# Side-chain replacements in a nanobody against Kurthia isochorismatase

Target, isochorismatase from Kurthia: MTKEQFLAVMDDFVDGAIGEVALDESLQYVGVDSMRMMMAVEAFRASGSDVTFVELVRNPTLAAWMERIVK

Starting nanobody, numbered sequentially along the chain: QVQLVESGGSLVQPGGSLRLSCAASGRTLFVLTMGWFRQAPGKEREFVAAIVLYNGKTNYADSAKGRFTLSRDNTKNTVYLQMNSLKPDDTAVYYCAASDLLIPTDNEREYDYWGQGTQVTVSS

This is the structural model for those sequences.
Amino acid sequence: MTKEQFLAVMDDFVDGAIGEVALDESLQYVGVDSMRMMMAVEAFRASGSDVTFVELVRNPTLAAWMERIVK
Amino acid sequence: QVQLVESGGSLVQPGGSLRLSCAASGRTLFVLTMGWFRQAPGKEREFVAAIVLYNGKTNYADSAKGRFTLSRDNTKNTVYLQMNSLKPDDTAVYYCAASDLLIPTDNEREYDYWGQGTQVTVSS
């Protein structure tokens, strides 16, 4: 999954504009709850990632998810 | 750990065109916005244009609107500034800058990485 593809997916999952999200801010503060994290896992896996739900929940930030998922 | 290398600065006649390039290398995962600033002799550095790499959203200074076009090639981590209808007032050192923000900010303090600059001279 490219950086461009990842950020496009995340723009759909956050409340408001992704431009207002800091890389180290908890995604839970911008509306990414457990349901959205599960939907995000499905989207990332459809793009060829082996990421798990537990990995996303452990550190729910753009920076952490980008380091794990972006090639 | 991020390096920005500008190229394309030259001497051109008034009314001419020039294309600047900036390539980012190193740990570019969080290079999310790239922009151009310029500094003429005796003046403060000023914003020219910026682009958010993932979606192509841009911001142009008033002095650049209609004459300059910023574009990107994400496969090369490179941005291009096409400058048309150049005027003597456009003479400056042009600096590439990069940010981890997802907005095309005109605030130079929000850019973490800077290139060495490329000279553009518009003169008869």

Every structure and binding outcome described here came from computational prediction rather than measurement.

## T28K/Y54I

The T28K/Y54I mutant was predicted to be strongly deleterious, leaving the starting design as the running best. In that design, the backbone of T28 in CDR1 hydrogen-bonded to target K3. Y54 in CDR2 lay against target E4, L7, A8 and I18 and hydrogen-bonded to D11. The mutant could not be placed reliably. Isoleucine may have covered less surface than the ring, or lysine may have been repelled by K3.

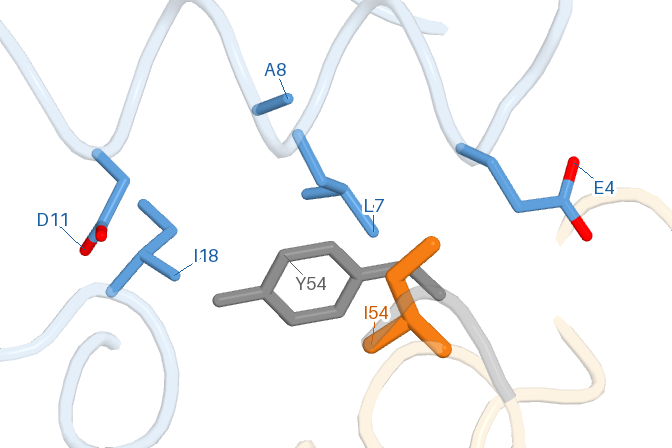
Y54I beside target E4, L7, A8, D11 and I18, with the old side chain gray, the new one orange and target residues blue. Dashes in these pictures mark polar contacts in a single prediction; only those that persist from model to model count as bonds in the text.

## L29F

With L29F, the modelled interaction became much weaker. L29 in CDR1 had hydrogen-bonded to target K3 through its backbone while its side chain rested on M66, E67 and V70. No dependable binding mode emerged for the mutant. Phenylalanine is also hydrophobic, so its larger, rigid ring was the likelier problem.

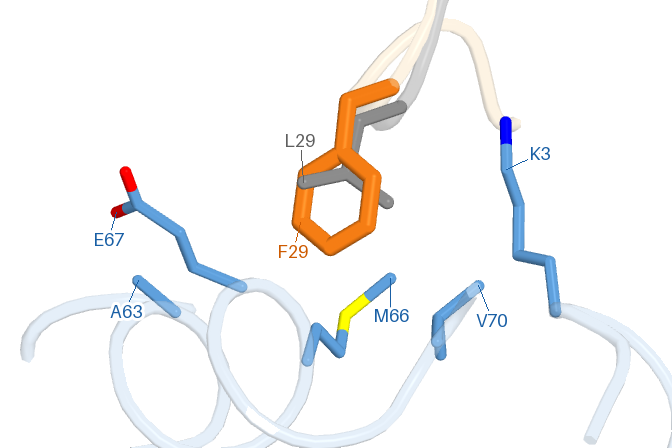
L29F near target K3, A63, M66, E67 and V70.

## L29V/D100N

Predicted affinity decreased sharply for L29V/D100N, and the mutant's position on the target was uncertain. Valine is shorter than leucine and may have fallen short of target M66, E67 and V70. The other replacement removed the charge from D100, a CDR3 residue touching target L23, with little change in shape. Their effects could not be separated here.

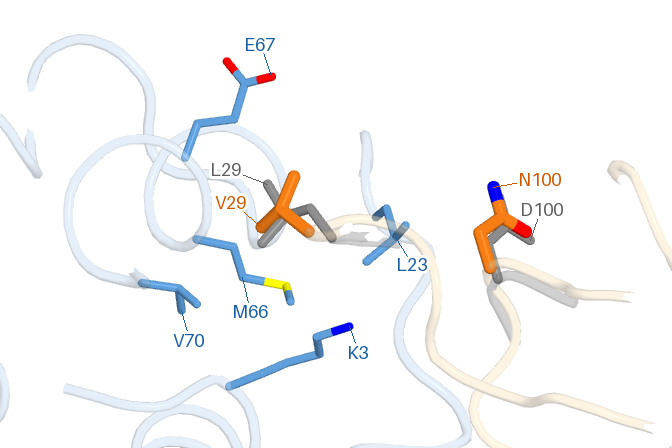
L29V/D100N with target K3, L23, M66, E67 and V70.

## T28R/L32I

The T28R/L32I pair was predicted to be very harmful. In CDR1, both the backbone of T28 and the side chain of L32 had met target K3, and L32 also touched L23. The mutant gave no trustworthy complex. Arginine brought a long, positive side chain near K3, while isoleucine moved the branch at position 32 closer to the backbone. Either could have disturbed the loop.

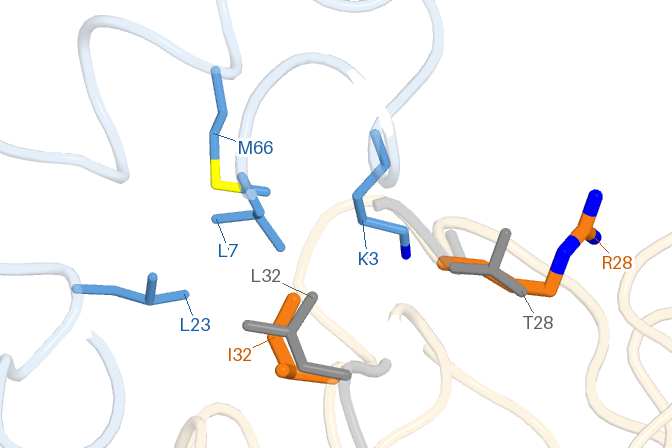
T28R/L32I with target K3, L7, L23 and M66.

## F30Y/Y54K

The modelled interaction weakened greatly with F30Y/Y54K, which found no convincing orientation. F30 in CDR1 had nestled against target L23, A63, M66 and E67, a largely nonpolar patch where an added hydroxyl might lack a partner. Lysine at binder position 54 could in principle pair with target E4 or D11, but it gave up the ring that had covered L7 and I18.

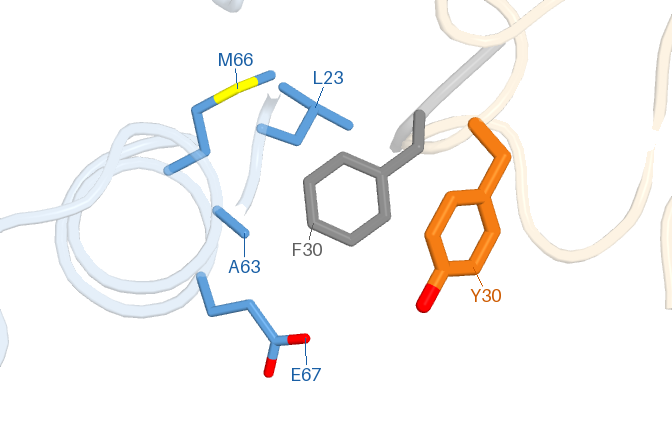
F30Y, laid onto the earlier design's pose, with target L23, A63, M66 and E67.

## Y54M/D100E

Y54M/D100E was predicted to be highly deleterious, and its binding geometry remained unresolved. Methionine kept binder position 54 hydrophobic but offered neither a flat ring nor tyrosine's hydrogen bond to target D11. Glutamate at position 100 extended a negative side chain beside the nonpolar target L23. Both were plausible causes.

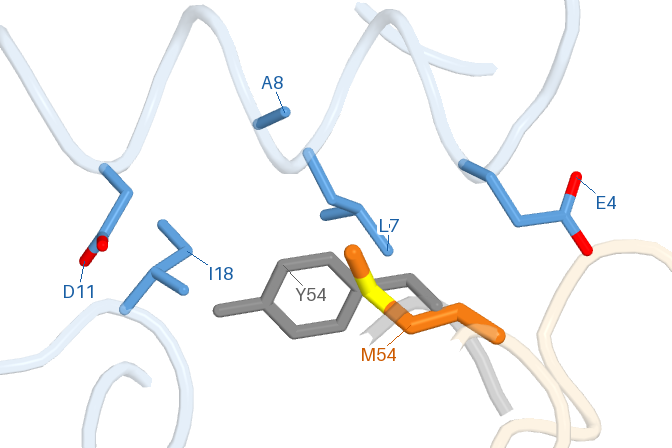
Y54M beside target E4, L7, A8, D11 and I18.

## L32I

On its own, L32I decreased predicted affinity. Where leucine had sat firmly against target K3 and L23, isoleucine only grazed K3, L7, L23 and M66. Binder Y54 lost its hydrogen bond to D11, and L102 in CDR3 traded its contact with L7 for G19 and L23. A change in branching thus seemed enough to shift other loops. The loss was smaller than with T28R/L32I, suggesting that T28R had done additional harm.

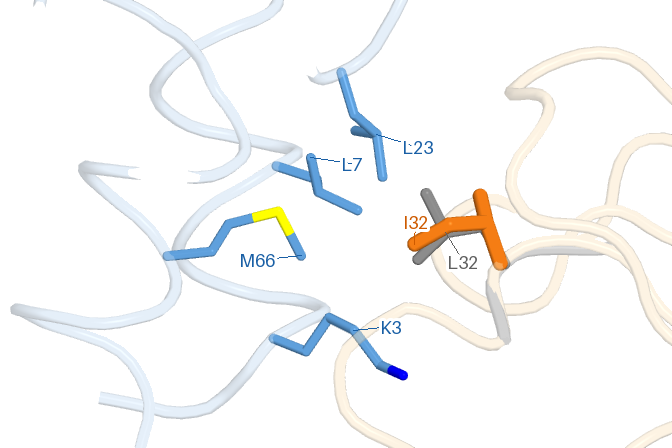
L32I among target K3, L7, L23 and M66.

## I103R

The I103R replacement was predicted to be beneficial, and this mutant became the running best. I103 in CDR3 had simply rested against target G19, whereas arginine formed a hydrogen bond to its backbone. Glycine has no side chain for a hydrophobic residue to grip, but it leaves the main chain accessible. A long hydrogen-bond donor probably made better use of that surface.

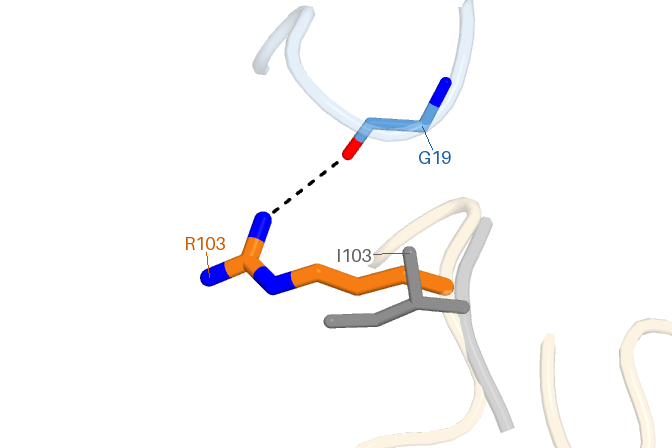
I103R next to target G19.

## L29H/F30V

Adding L29H/F30V to the running best made the modelled interaction far weaker, with no reliable placement. Binder L29 and F30 had together covered target M66 and E67, along with L23, A63 and V70. Histidine introduced a polar ring and valine removed much of the neighbouring bulk, so the pair probably dismantled a shared hydrophobic contact.

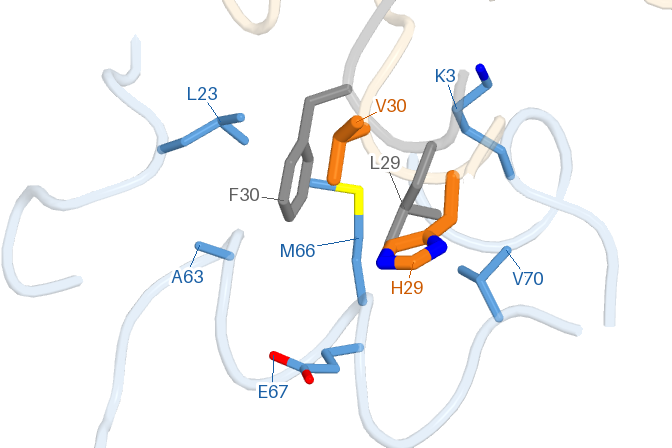
L29H/F30V with target K3, L23, A63, M66, E67 and V70.

## L29G/R103T

A large decrease in predicted affinity followed L29G/R103T, and the complex was poorly defined. Glycine removed the side chain that had met target M66, E67 and V70, and may have loosened the CDR1 backbone that bonded to K3. Threonine was probably too short to reproduce arginine's bond to target G19. Neither change could be blamed alone.

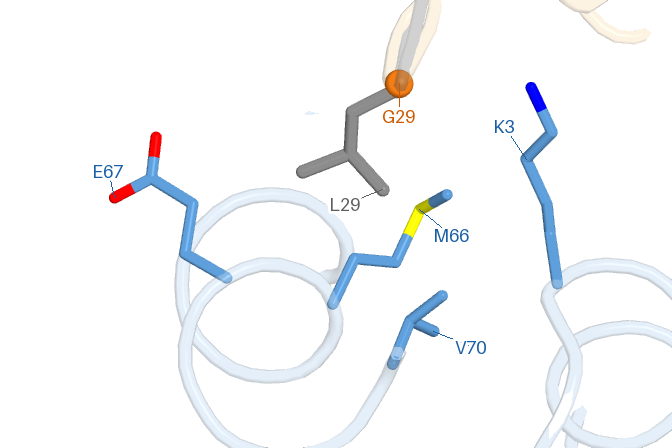
L29G, laid onto the earlier design's pose, with target K3, M66, E67 and V70.

## Y54F/D100N

Y54F/D100N was predicted to be helpful and, with R103 retained, became the running best. Phenylalanine gave up the hydrogen bond to target D11 but still touched that residue, kept E4, L7 and I18, and regained the A8 contact that was absent from the I103R model. N100 lay against target L23 as aspartate had. Binder N74, in the framework, lost its hydrogen bond to E4.

Hydrogen bonds were therefore lost while the prediction improved. The ring may have settled better without its hydroxyl, or a neutral amide may have suited L23 better than a charge. Neither replacement was isolated.

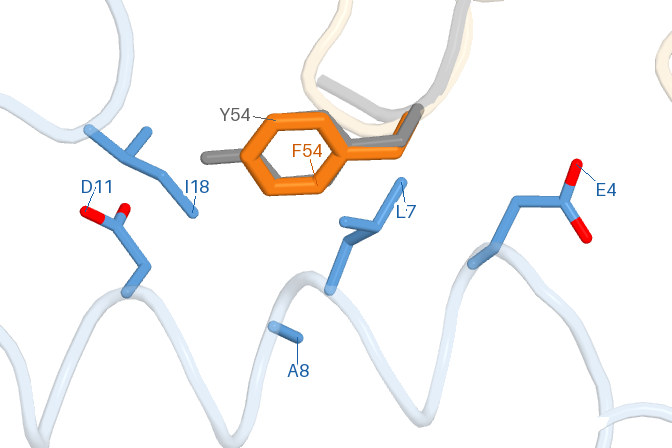
Y54F beside target E4, L7, A8, D11 and I18.

## N100D/R103I

The double reversion N100D/R103I was predicted to be strongly deleterious. D100 still touched target L23, but isoleucine lost arginine's hydrogen bond and only brushed G19. This agreed with the earlier gain from I103R, although the restored negative charge may also have mattered. F54 without the two CDR3 replacements did not preserve the improvement.

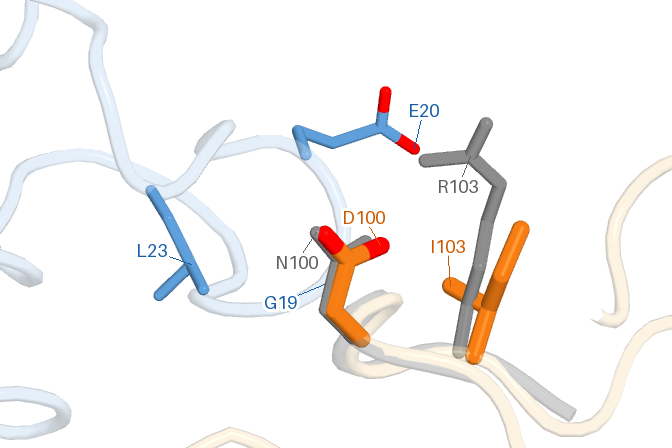
N100D/R103I with target G19, E20 and L23.

## R103E

Predicted affinity fell steeply with R103E. Arginine had both lain against target G19 and bonded to its backbone, whereas glutamate made only marginal contact. A carboxylate cannot donate a hydrogen bond to a backbone carbonyl, and the adjacent target E20 may have repelled it. Polarity alone was apparently not enough at this position.

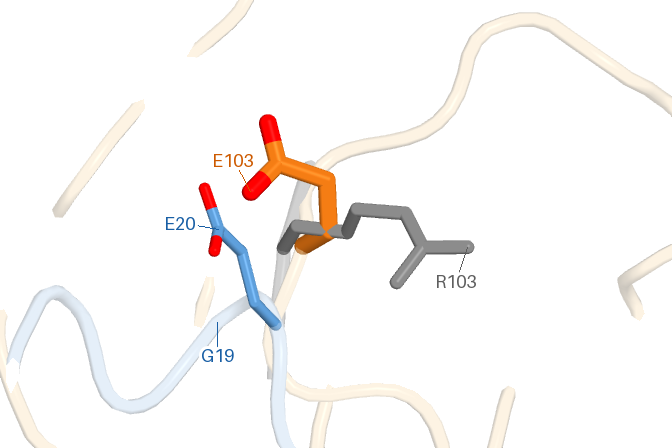
R103E near target G19 and E20.

## F30H

The modelled interaction became weaker with F30H. Histidine kept phenylalanine's contacts with target L23, A63 and M66 but no longer reached E67. Its ring seemed to preserve the general fit while being smaller and more polar than this patch favored.

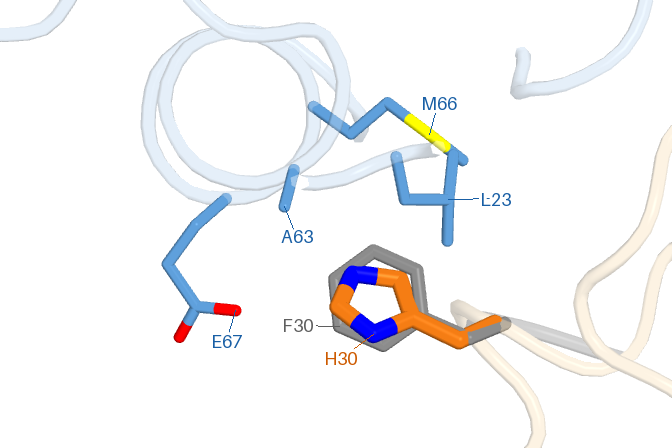
F30H against target L23, A63, M66 and E67.

## F54A

F54A was predicted to be very harmful. Phenylalanine had spanned target E4, L7, A8, D11 and I18, while alanine scarcely reached E4 and L7. Elsewhere in the binder, L29 gained a packing contact with target K3, but L32 lost its own, and R103 no longer lay against G19. The ring appeared both to cover nonpolar surface and to help seat the other loops.

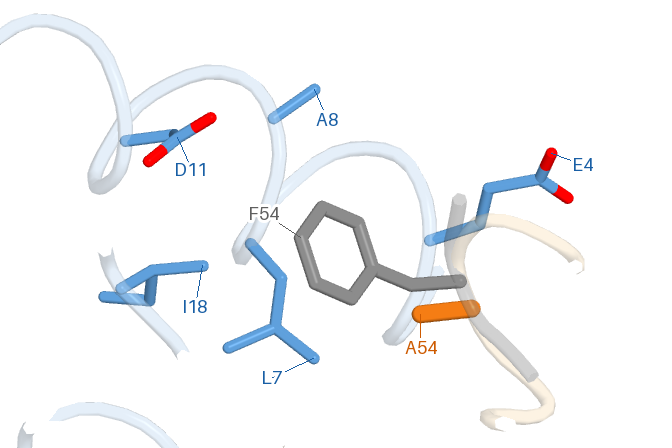
F54A beside target E4, L7, A8, D11 and I18.

## T28E

With T28E, predicted affinity decreased greatly. The backbone hydrogen bond to target K3 survived and glutamate added no contact, yet binder R103 lost its bond to G19. The local contacts did not explain so large an effect. Together with the lysine and arginine mutants, the result hinted that long, charged side chains of either sign suited position 28 poorly.

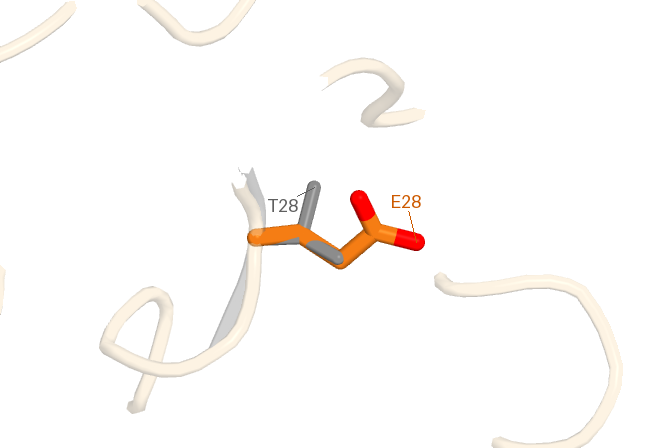
T28E, with no target residue close enough to be drawn.

## L32F/L102R

The L32F/L102R mutant was predicted to be severely deleterious and could not be positioned with confidence. Binder L32 had fitted against target K3 and L23, where a ring may have been too bulky. L102 had covered target L7 and I18, nonpolar side chains that offer arginine's charge no partner. Either mismatch might have accounted for the loss.

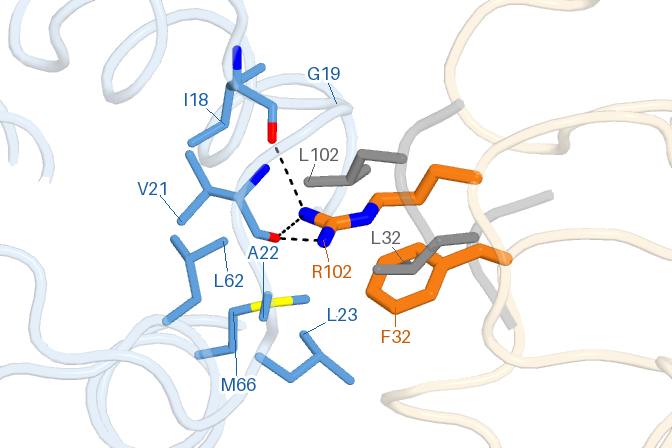
L32F/L102R with target I18, G19, V21, A22, L23, L62 and M66.

## V31E/F54Y

V31E/F54Y made the modelled interaction much weaker and left the binding mode uncertain. V31 in CDR1 had hydrogen-bonded to target K3 through its backbone. Because tyrosine at position 54 had been compatible with well-defined complexes earlier, suspicion fell on glutamate, which may have disturbed CDR1 despite its possible attraction to K3. It was not tested alone.

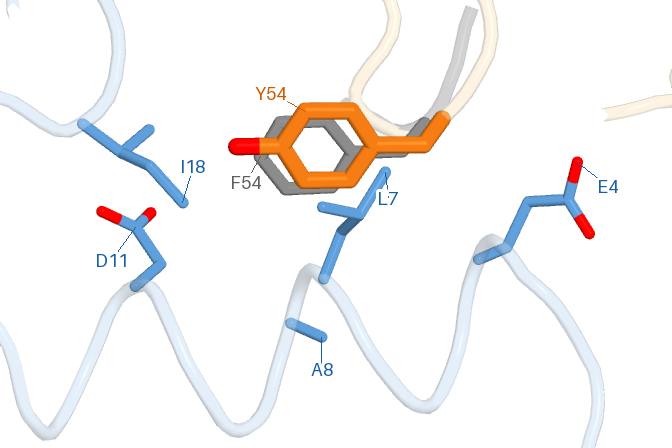
F54Y, laid onto the earlier design's pose, with target E4, L7, A8, D11 and I18.

## The resulting design

The best design overall was Y54F/D100N/I103R. Its interface was modelled with confidence, and its predicted interaction was much stronger than that of the starting nanobody.

Final sequence: QVQLVESGGSLVQPGGSLRLSCAASGRTLFVLTMGWFRQAPGKEREFVAAIVLFNGKTNYADSAKGRFTLSRDNTKNTVYLQMNSLKPDDTAVYYCAASNLLRPTDNEREYDYWGQGTQVTVSS

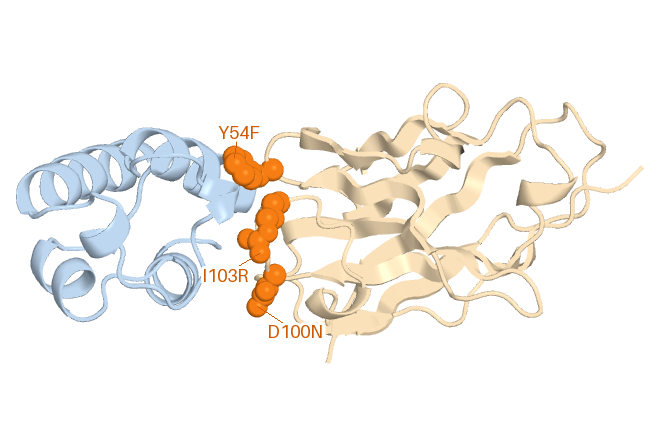
The whole final complex, with the target pale blue, the binder pale orange and the side chains that differ from the start as orange spheres.

## What the target wants from a binder

The predictions favored leaving CDR1 intact. The backbones of binder T28, L29 and V31 held target K3, while L29, F30 and L32 covered the surface formed by K3, L23, A63, M66, E67 and V70. Shape seemed to matter as much as hydrophobicity, with leucine preferred at 29 and 32 and phenylalanine at 30.

At binder position 54, the models favored an aromatic ring across target E4, L7, A8, D11 and I18, and a hydrogen bond to D11 was dispensable. In CDR3, they favored arginine at 103 to reach the G19 backbone. The best design also kept leucine at 102 against L7 and I18 and carried neutral asparagine at 100 beside L23, though N100 was supported only in combination with other changes.

The predictions argued most directly against glutamate at binder positions 28 and 103, phenylalanine at 29, histidine at 30, isoleucine at 32 and alanine at 54. Paired replacements also cautioned, less conclusively, against charged side chains at 31, 54 and 102 and positive ones at 28.